User: An aspartate on a helix, flanked by a phenylalanine and an asparagine, marks a site on a bacterial metallopeptidase family protein. I have an antibody Fv design against this target.

Target: MTLSKEAFEKLVAEGFERLPQWVREKIKNVALLVEDEPSKEVRKREGLRRNETLLGYYHGIPLSARGEHYGVGPTMPDTITLYQMPIEEAAFDNIGSYELPIFHDAVRSVVAETIWHEFAHHFGMDEGEVRRREQGRRDRVE

Starting Fv: VH: QVQLVQSGAEVKKPGASVKVSCKAFGYTFTDYNYHWVRQAPGQGLEWVGWISRLVGYINYAQKFQGRVTMTRDTSISTAYMELSRLRSDDTAVYYCARQSLRSGGLDIWGQGTMVTVSS VL: DIQMTQSPSSVSASVGDRVTIACRASESVRYRLNWYQQRPGKAPQLLIYAADSLESGVPSRFSGSGSGTDFTLTINSLQPEDFATYYCQQQRSLPWTFGGGTKLEIK

Predicted structure:
Amino acid sequence: MTLSKEAFEKLVAEGFERLPQWVREKIKNVALLVEDEPSKEVRKREGLRRNETLLGYYHGIPLSARGEHYGVGPTMPDTITLYQMPIEEAAFDNIGSYELPIFHDAVRSVVAETIWHEFAHHFGMDEGEVRRREQGRRDRVE
Amino acid sequence: QVQLVQSGAEVKKPGASVKVSCKAFGYTFTDYNYHWVRQAPGQGLEWVGWISRLVGYINYAQKFQGRVTMTRDTSISTAYMELSRLRSDDTAVYYCARQSLRSGGLDIWGQGTMVTVSS
Amino acid sequence: DIQMTQSPSSVSASVGDRVTIACRASESVRYRLNWYQQRPGKAPQLLIYAADSLESGVPSRFSGSGSGTDFTLTINSLQPEDFATYYCQQQRSLPWTFGGGTKLEIK
């Protein structure tokens, strides 16, 4: 890892703010957590081989798997955990540099994409729908 | 099914330019970074440069700076490398390769494009 | 630029042999070291990434080890299809340099 946890957490907050307002409203009760890497428990639960990793992990029940009464009664808040080491490696892979400020911008982008992907999974959207909405909300050239 | 297909062999004179294409099949082109690597006859691999999936991030090896341009056309899932002011020591096979998002390595390579520069 | 030095430049071996190929970086590349195989007349193929992780579909007789500046590719029980040239590549600092290659030939 090349960033302090404090610096990374600041970039997580900034990445979150890149999400559309309607997304931020839908996940306002979802806690964003930071860990260095997926835990042994997460790796086992997700069936990760030793050479595999995750950028983020949603902990909770996807809406597509819930009845209409989910959220009524004693349920724990959902979380999205962001994994700092994998995210920094992905950011580097996207720009080939650790130079600032471009590395910070790449980290923010990977964070935003990670949260968006976990959000779409939680709300039961398929990958095609996630991509269509991402393109529609971003003004960037491909 | 997942593959990169490059344009055909080229014969050029010194001072000319060449533009090699690299078309992606079987996956989403815009999710990956693209690298260009060349190999002179009987020689090893030499990194030429890359273009990131993130707009505005492009780098070239110093020896090619000013002579190479890497671009992409996302509407036809194609990456391009153009090399200008060719000289005989540019004779090589030019490969495109995509960079894996999981590993960071170059996991899919095109078949290569032979570029011959002779007077 | 980070220089990558491979040794040996060539090796002769028989089917069934164990072969070890070394790669040394001029400065630390941490774990950002890949291995590629290039069969005659073919494009290179990724074998190992992040120093010791096998790419999907690569036989378990291939293994990688090392970190920092010193890396090793090992092939246990050589098969006929393993006679090829092997390249290491660092991805720690641009430009992403390759080693000079190690040609593995049939004895």

How are its variants judged?

Expert: Every structure and every effect on binding comes from a computer model of the interface, and none is measured. Each round is compared with the template, the best design so far. Numbering is sequential along each chain, so your aspartate is D93. Antibody residues carry VH or VL; all others are the target's.

User: What do VH T28E, VH W50L and VH N59W do together?

Expert: Predicted binding is reduced. CDR-H1 gains an acid, while CDR-H2 loses a tryptophan in one place and gains one in another. Neither the start nor this variant sits reliably on the target, so contacts cannot explain the drop. The start remains the template.

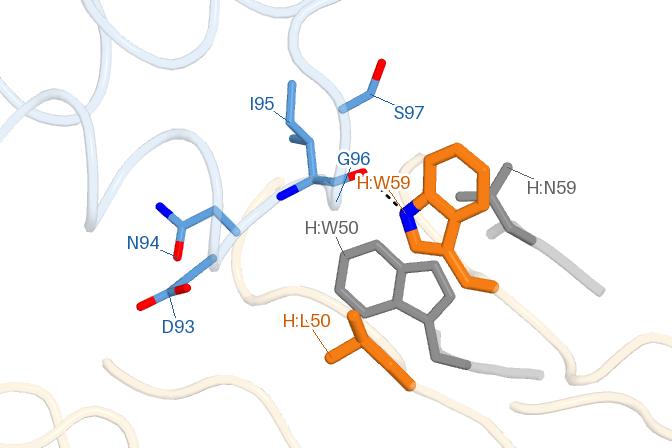
VH W50L and VH N59W near target D93 to S97, with old side chains gray, new ones orange and target residues blue. Dashes in these pictures mark polar contacts in a single prediction; the discussion ignores those that don't recur across predictions.

User: And VL R32G alone?

Expert: It also reduces predicted binding. Glycine strips a long, positive side chain from CDR-L1 and may loosen the loop, but placement is uncertain both before and after. The arginine stays.

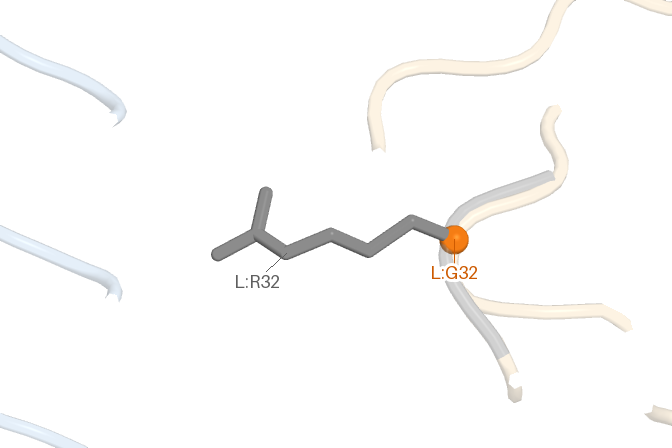
VL R32G, with the old binder laid onto the new pose and no target residue close enough to draw.

User: What about VH S52E, VH V55L and VL D52E?

Expert: Again, predicted binding is reduced. All three lengthen side chains, in CDR-H2 or CDR-L2, and the first adds negative charge. With no dependable docking, the cause is unclear. None is kept.

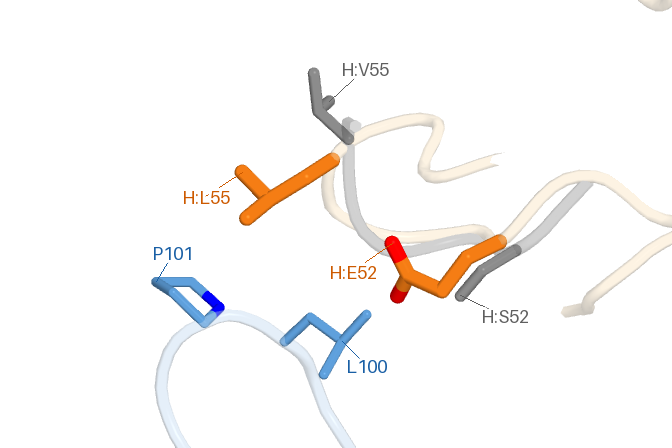
VH S52E and VH V55L near target L100 and P101, with the old binder laid onto the new pose.

User: How do VH G104V and VL Q91R fare?

Expert: Predicted binding is greatly improved, and this becomes the template. The previously unsettled Fv now takes a defined position, with both new residues meeting D93. VH V104 in CDR-H3 rests against it, and VL R91 in CDR-L3 forms a salt bridge. Added packing and a complementary charge plausibly anchor the aspartate, though this round cannot divide the credit.

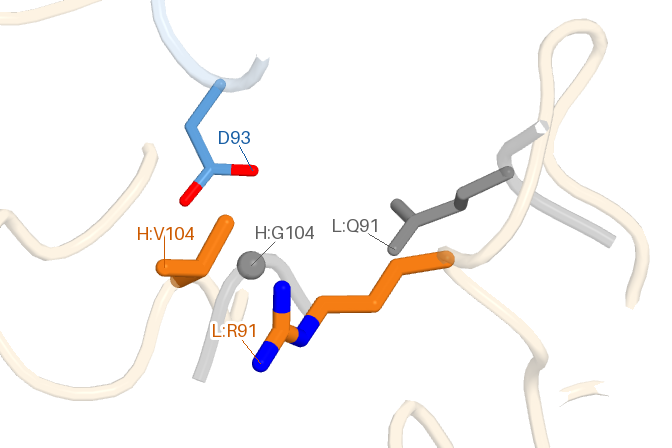
VH G104V and VL Q91R beside target D93.

User: What follows from VH R53N, VL R32N and VL S53W?

Expert: Predicted binding is sharply reduced, and the defined placement is lost. In the template, VH R53 hydrogen-bonds to N94 and pairs with E113, while VL R32 forms salt bridges with E89 and D93. Short, neutral asparagines cannot replace those charge pairs, which is a likely cost. Tryptophan also adds bulk where VL S53 only grazes R49 and N51. The template stands.

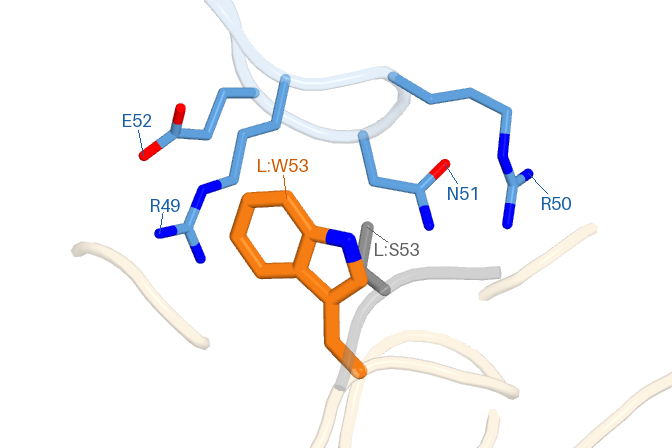
VL S53W near target R49, R50, N51 and E52.

User: And VH Y57M with VH R102M?

Expert: The pair greatly reduces predicted binding and leaves no trustworthy docking. The template's VH Y57 lies against I95 and I102, and a flexible methionine may cover them less well than a ring. VH R102 has mixed contacts, pairing with E52 but sitting near the like-charged R49, so its share is hard to judge. Neither mutation is kept.

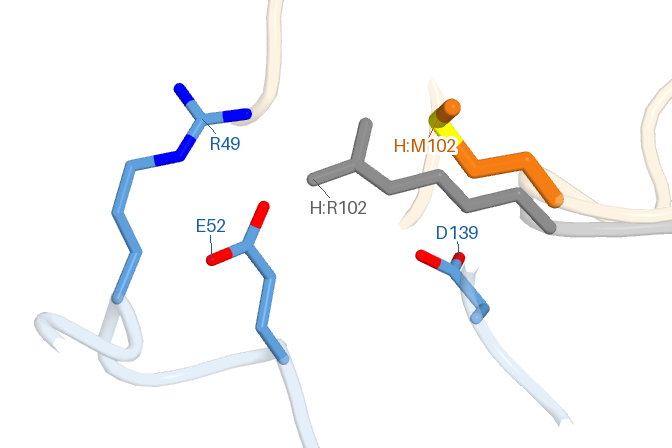
VH R102M near target R49, E52 and D139.

User: What does VL R92N do by itself?

Expert: It improves predicted binding and joins the template. Arginine and asparagine both merely brush F92 from this CDR-L3 position, so direct contact does not explain the gain. VL R32 acquires a hydrogen bond to Y98, which suggests an indirect benefit, perhaps from less crowding of positive charge.

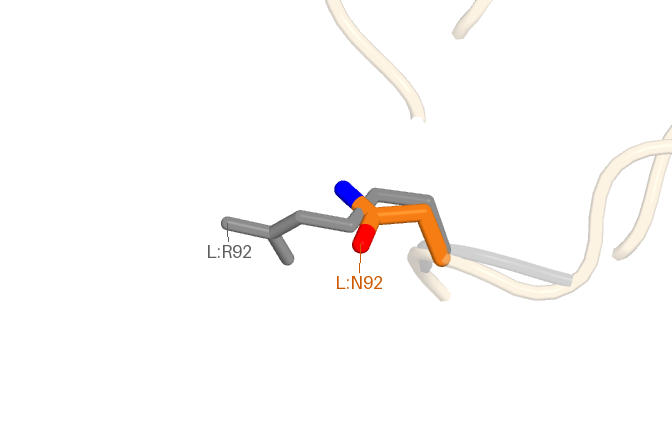
VL R92N, with the old binder laid onto the new pose and no target residue near enough to show.

User: How about VH Y57W and VL N92V?

Expert: Predicted binding is strongly reduced, although local contacts look similar. Tryptophan keeps the tyrosine's hydrogen bond to the I95 backbone and its packing with I95 and I102, and valine still only skims F92. Elsewhere, the hydrogen bonds from VH N33 to N94 and from VL R32 to Y98 disappear. Those losses may outweigh the salt bridge VL R32 gains with D93. Both mutations are dropped.

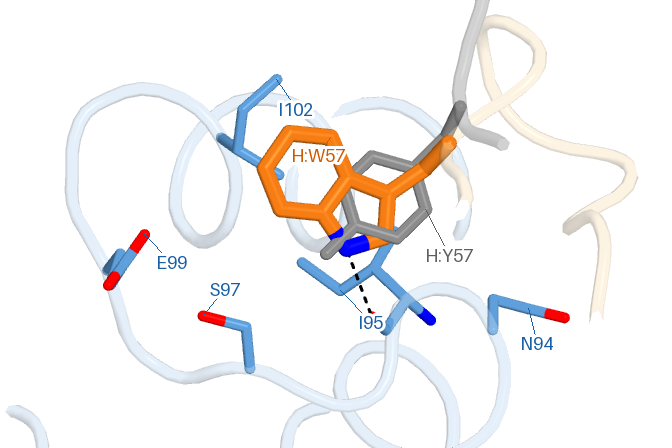
VH Y57W among target N94, I95, S97, E99 and I102.

User: And VH Y57F with VL Y49W?

Expert: This round reduces predicted binding, so the template holds. Phenylalanine still meets I95 and I102, but it has no hydroxyl, and the bond to the I95 backbone goes. In the framework, VL position 49 makes only glancing contact with N51 either way. The missing bond may matter, but neither mutation is isolated.

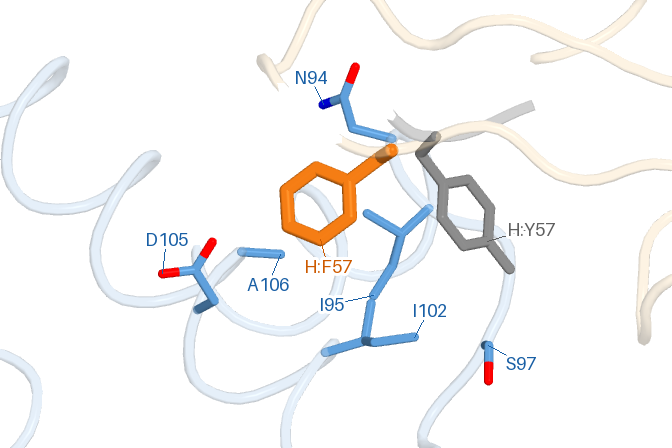
VH Y57F near target N94, I95, I102, D105 and A106.

User: What happens with VH N33P?

Expert: Predicted binding is greatly reduced, and the Fv no longer docks convincingly. From CDR-H1, VH N33 hydrogen-bonds to N94 and the backbone of D93. Proline cannot donate such bonds and constrains the loop, and either could explain the result. The asparagine stays.

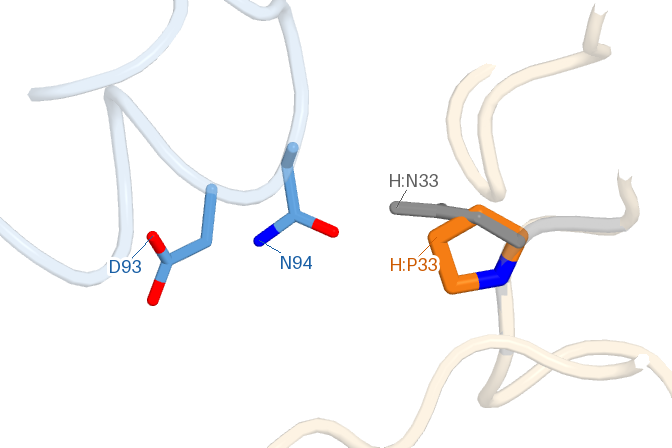
VH N33P beside target D93 and N94, with the variant laid onto the earlier design's pose.

User: What about VH D31K, VH V55F and VH R102I?

Expert: Together they improve predicted binding, and all enter the template. The Fv shifts. Whereas VH V55 touches E142, the larger VH F55 lies against I102, D105 and A106, a partly nonpolar helix face that suits a ring. The salt bridges from VH D31 to R131 and from VH R102 to E52 vanish, and neither replacement makes a lasting contact, but the like-charge encounter with R49 goes too. Better packing and less repulsion may both contribute.

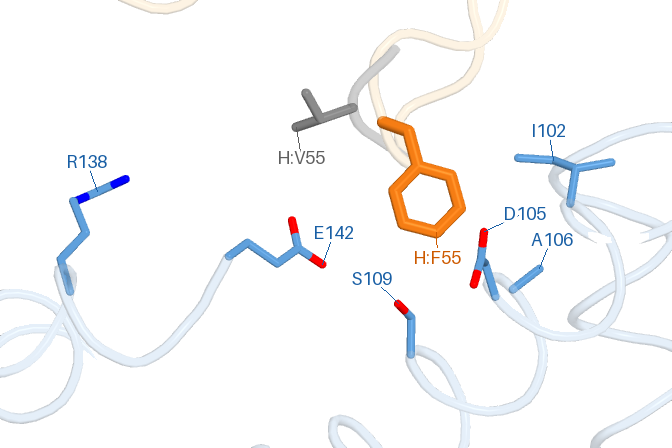
VH V55F with target I102, D105, A106, S109, R138 and E142.

User: On that template, what do VH Y57F and VL S53W give?

Expert: Predicted binding is much reduced, with no reliable placement, so neither is adopted. Here VH Y57 contacts I95 and I102 without the backbone hydrogen bond, so losing that bond cannot be the explanation. VL S53 lightly touches R50 and N51, where tryptophan might be too bulky. The contacts do not settle which mutation is responsible.

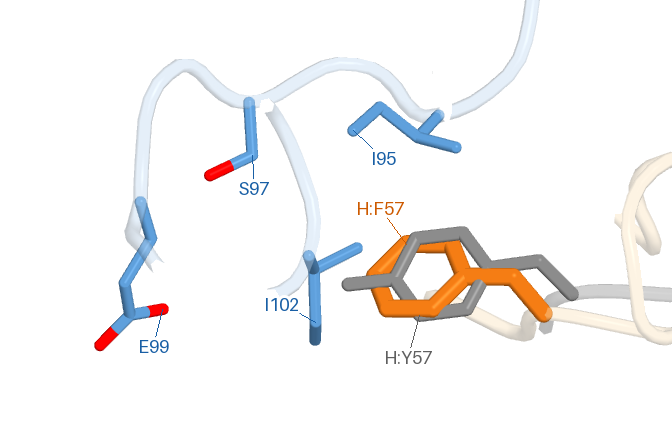
VH Y57F near target I95, S97, E99 and I102.

User: And VH S52N with VH V104G?

Expert: They sharply reduce predicted binding, and the docking becomes uncertain. The template's VH S52 hydrogen-bonds to the N94 backbone, a spacing that the longer asparagine may not fit. Glycine removes the VH V104 side chain that rests on D93. Either could unsettle the interface, and the template is retained.

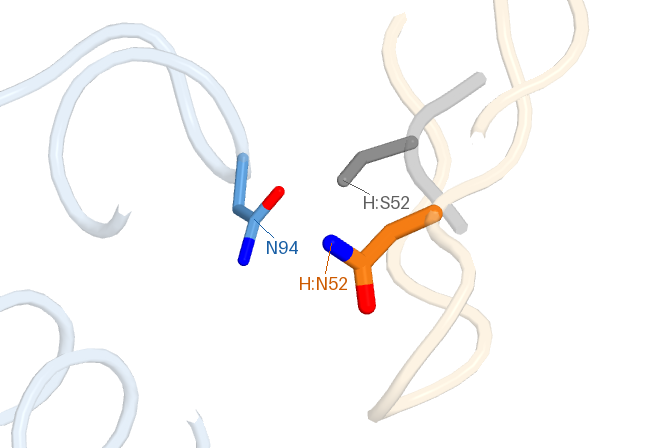
VH S52N beside target N94.

User: How do VH L54F and VH I102K fare?

Expert: Predicted binding is reduced, despite new contacts. VH L54 meets N94 and A106, and phenylalanine also reaches I95, S109, V110 and E113. Where VH I102 has no stable partner, lysine pairs with E52, and VH K31 picks up E127. However, VH N33 loses its bond to the D93 backbone and VH R53 its packing against N94. Gains at the edge seem not to repay losses at the centre, and neither mutation is kept.

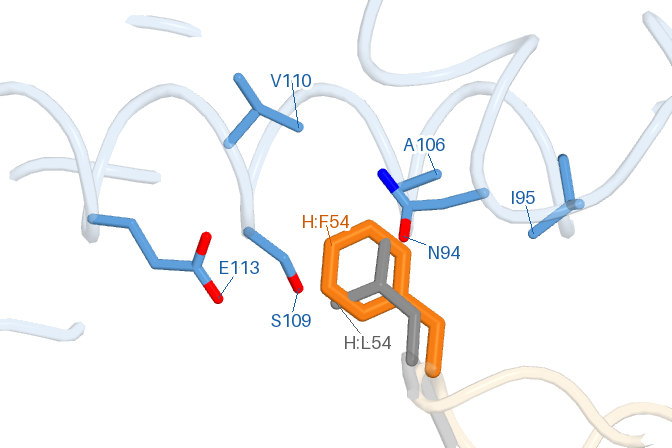
VH L54F among target N94, I95, A106, S109, V110 and E113.

User: Which design ranks highest overall?

Expert: The current template, whose predicted binding is greatly improved over the start. It carries D31K, V55F, R102I and G104V in VH, and Q91R and R92N in VL.

Its sequence is: VH: QVQLVQSGAEVKKPGASVKVSCKAFGYTFTKYNYHWVRQAPGQGLEWVGWISRLFGYINYAQKFQGRVTMTRDTSISTAYMELSRLRSDDTAVYYCARQSLISVGLDIWGQGTMVTVSS VL: DIQMTQSPSSVSASVGDRVTIACRASESVRYRLNWYQQRPGKAPQLLIYAADSLESGVPSRFSGSGSGTDFTLTINSLQPEDFATYYCQQRNSLPWTFGGGTKLEIK

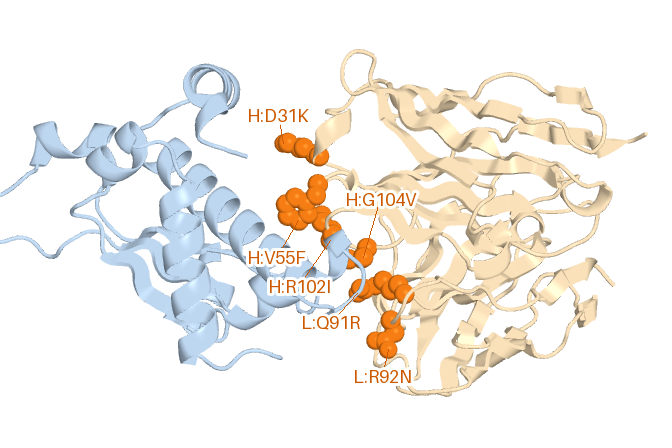
The whole final complex, with the target pale blue, the binder pale orange and side chains that differ from the start as orange spheres.

User: So what does this target want from a binder?

Expert: The predictions favor a close fit around D93 and N94. D93 takes a positive charge from VL R91, compact packing from VH V104, and hydrogen bonds to its backbone from VH N33 and VH Q99. N94 takes hydrogen bonds from VH N33, VH R53 and, at its backbone, the small VH S52.

Around that centre, aromatic and aliphatic side chains cover I95, G96, I102 and A106: VH W50, VH L54, VH F55, VH Y57 and VL L94. Opposite charges line the rim, with VH R53 at E113, VL R32 at E89 and VL D52 at R50, while VL Y49 hydrogen-bonds to N51. Asparagine is favored over arginine at VL position 92.

The predictions argue against proline at VH position 33 and glycine at VL position 32. They also disfavor replacing VH Y57 or putting tryptophan at VL position 53, though that evidence comes only from combined mutations. Extra bulk or peripheral salt bridges are not expected to help if they loosen the hold on D93 and N94.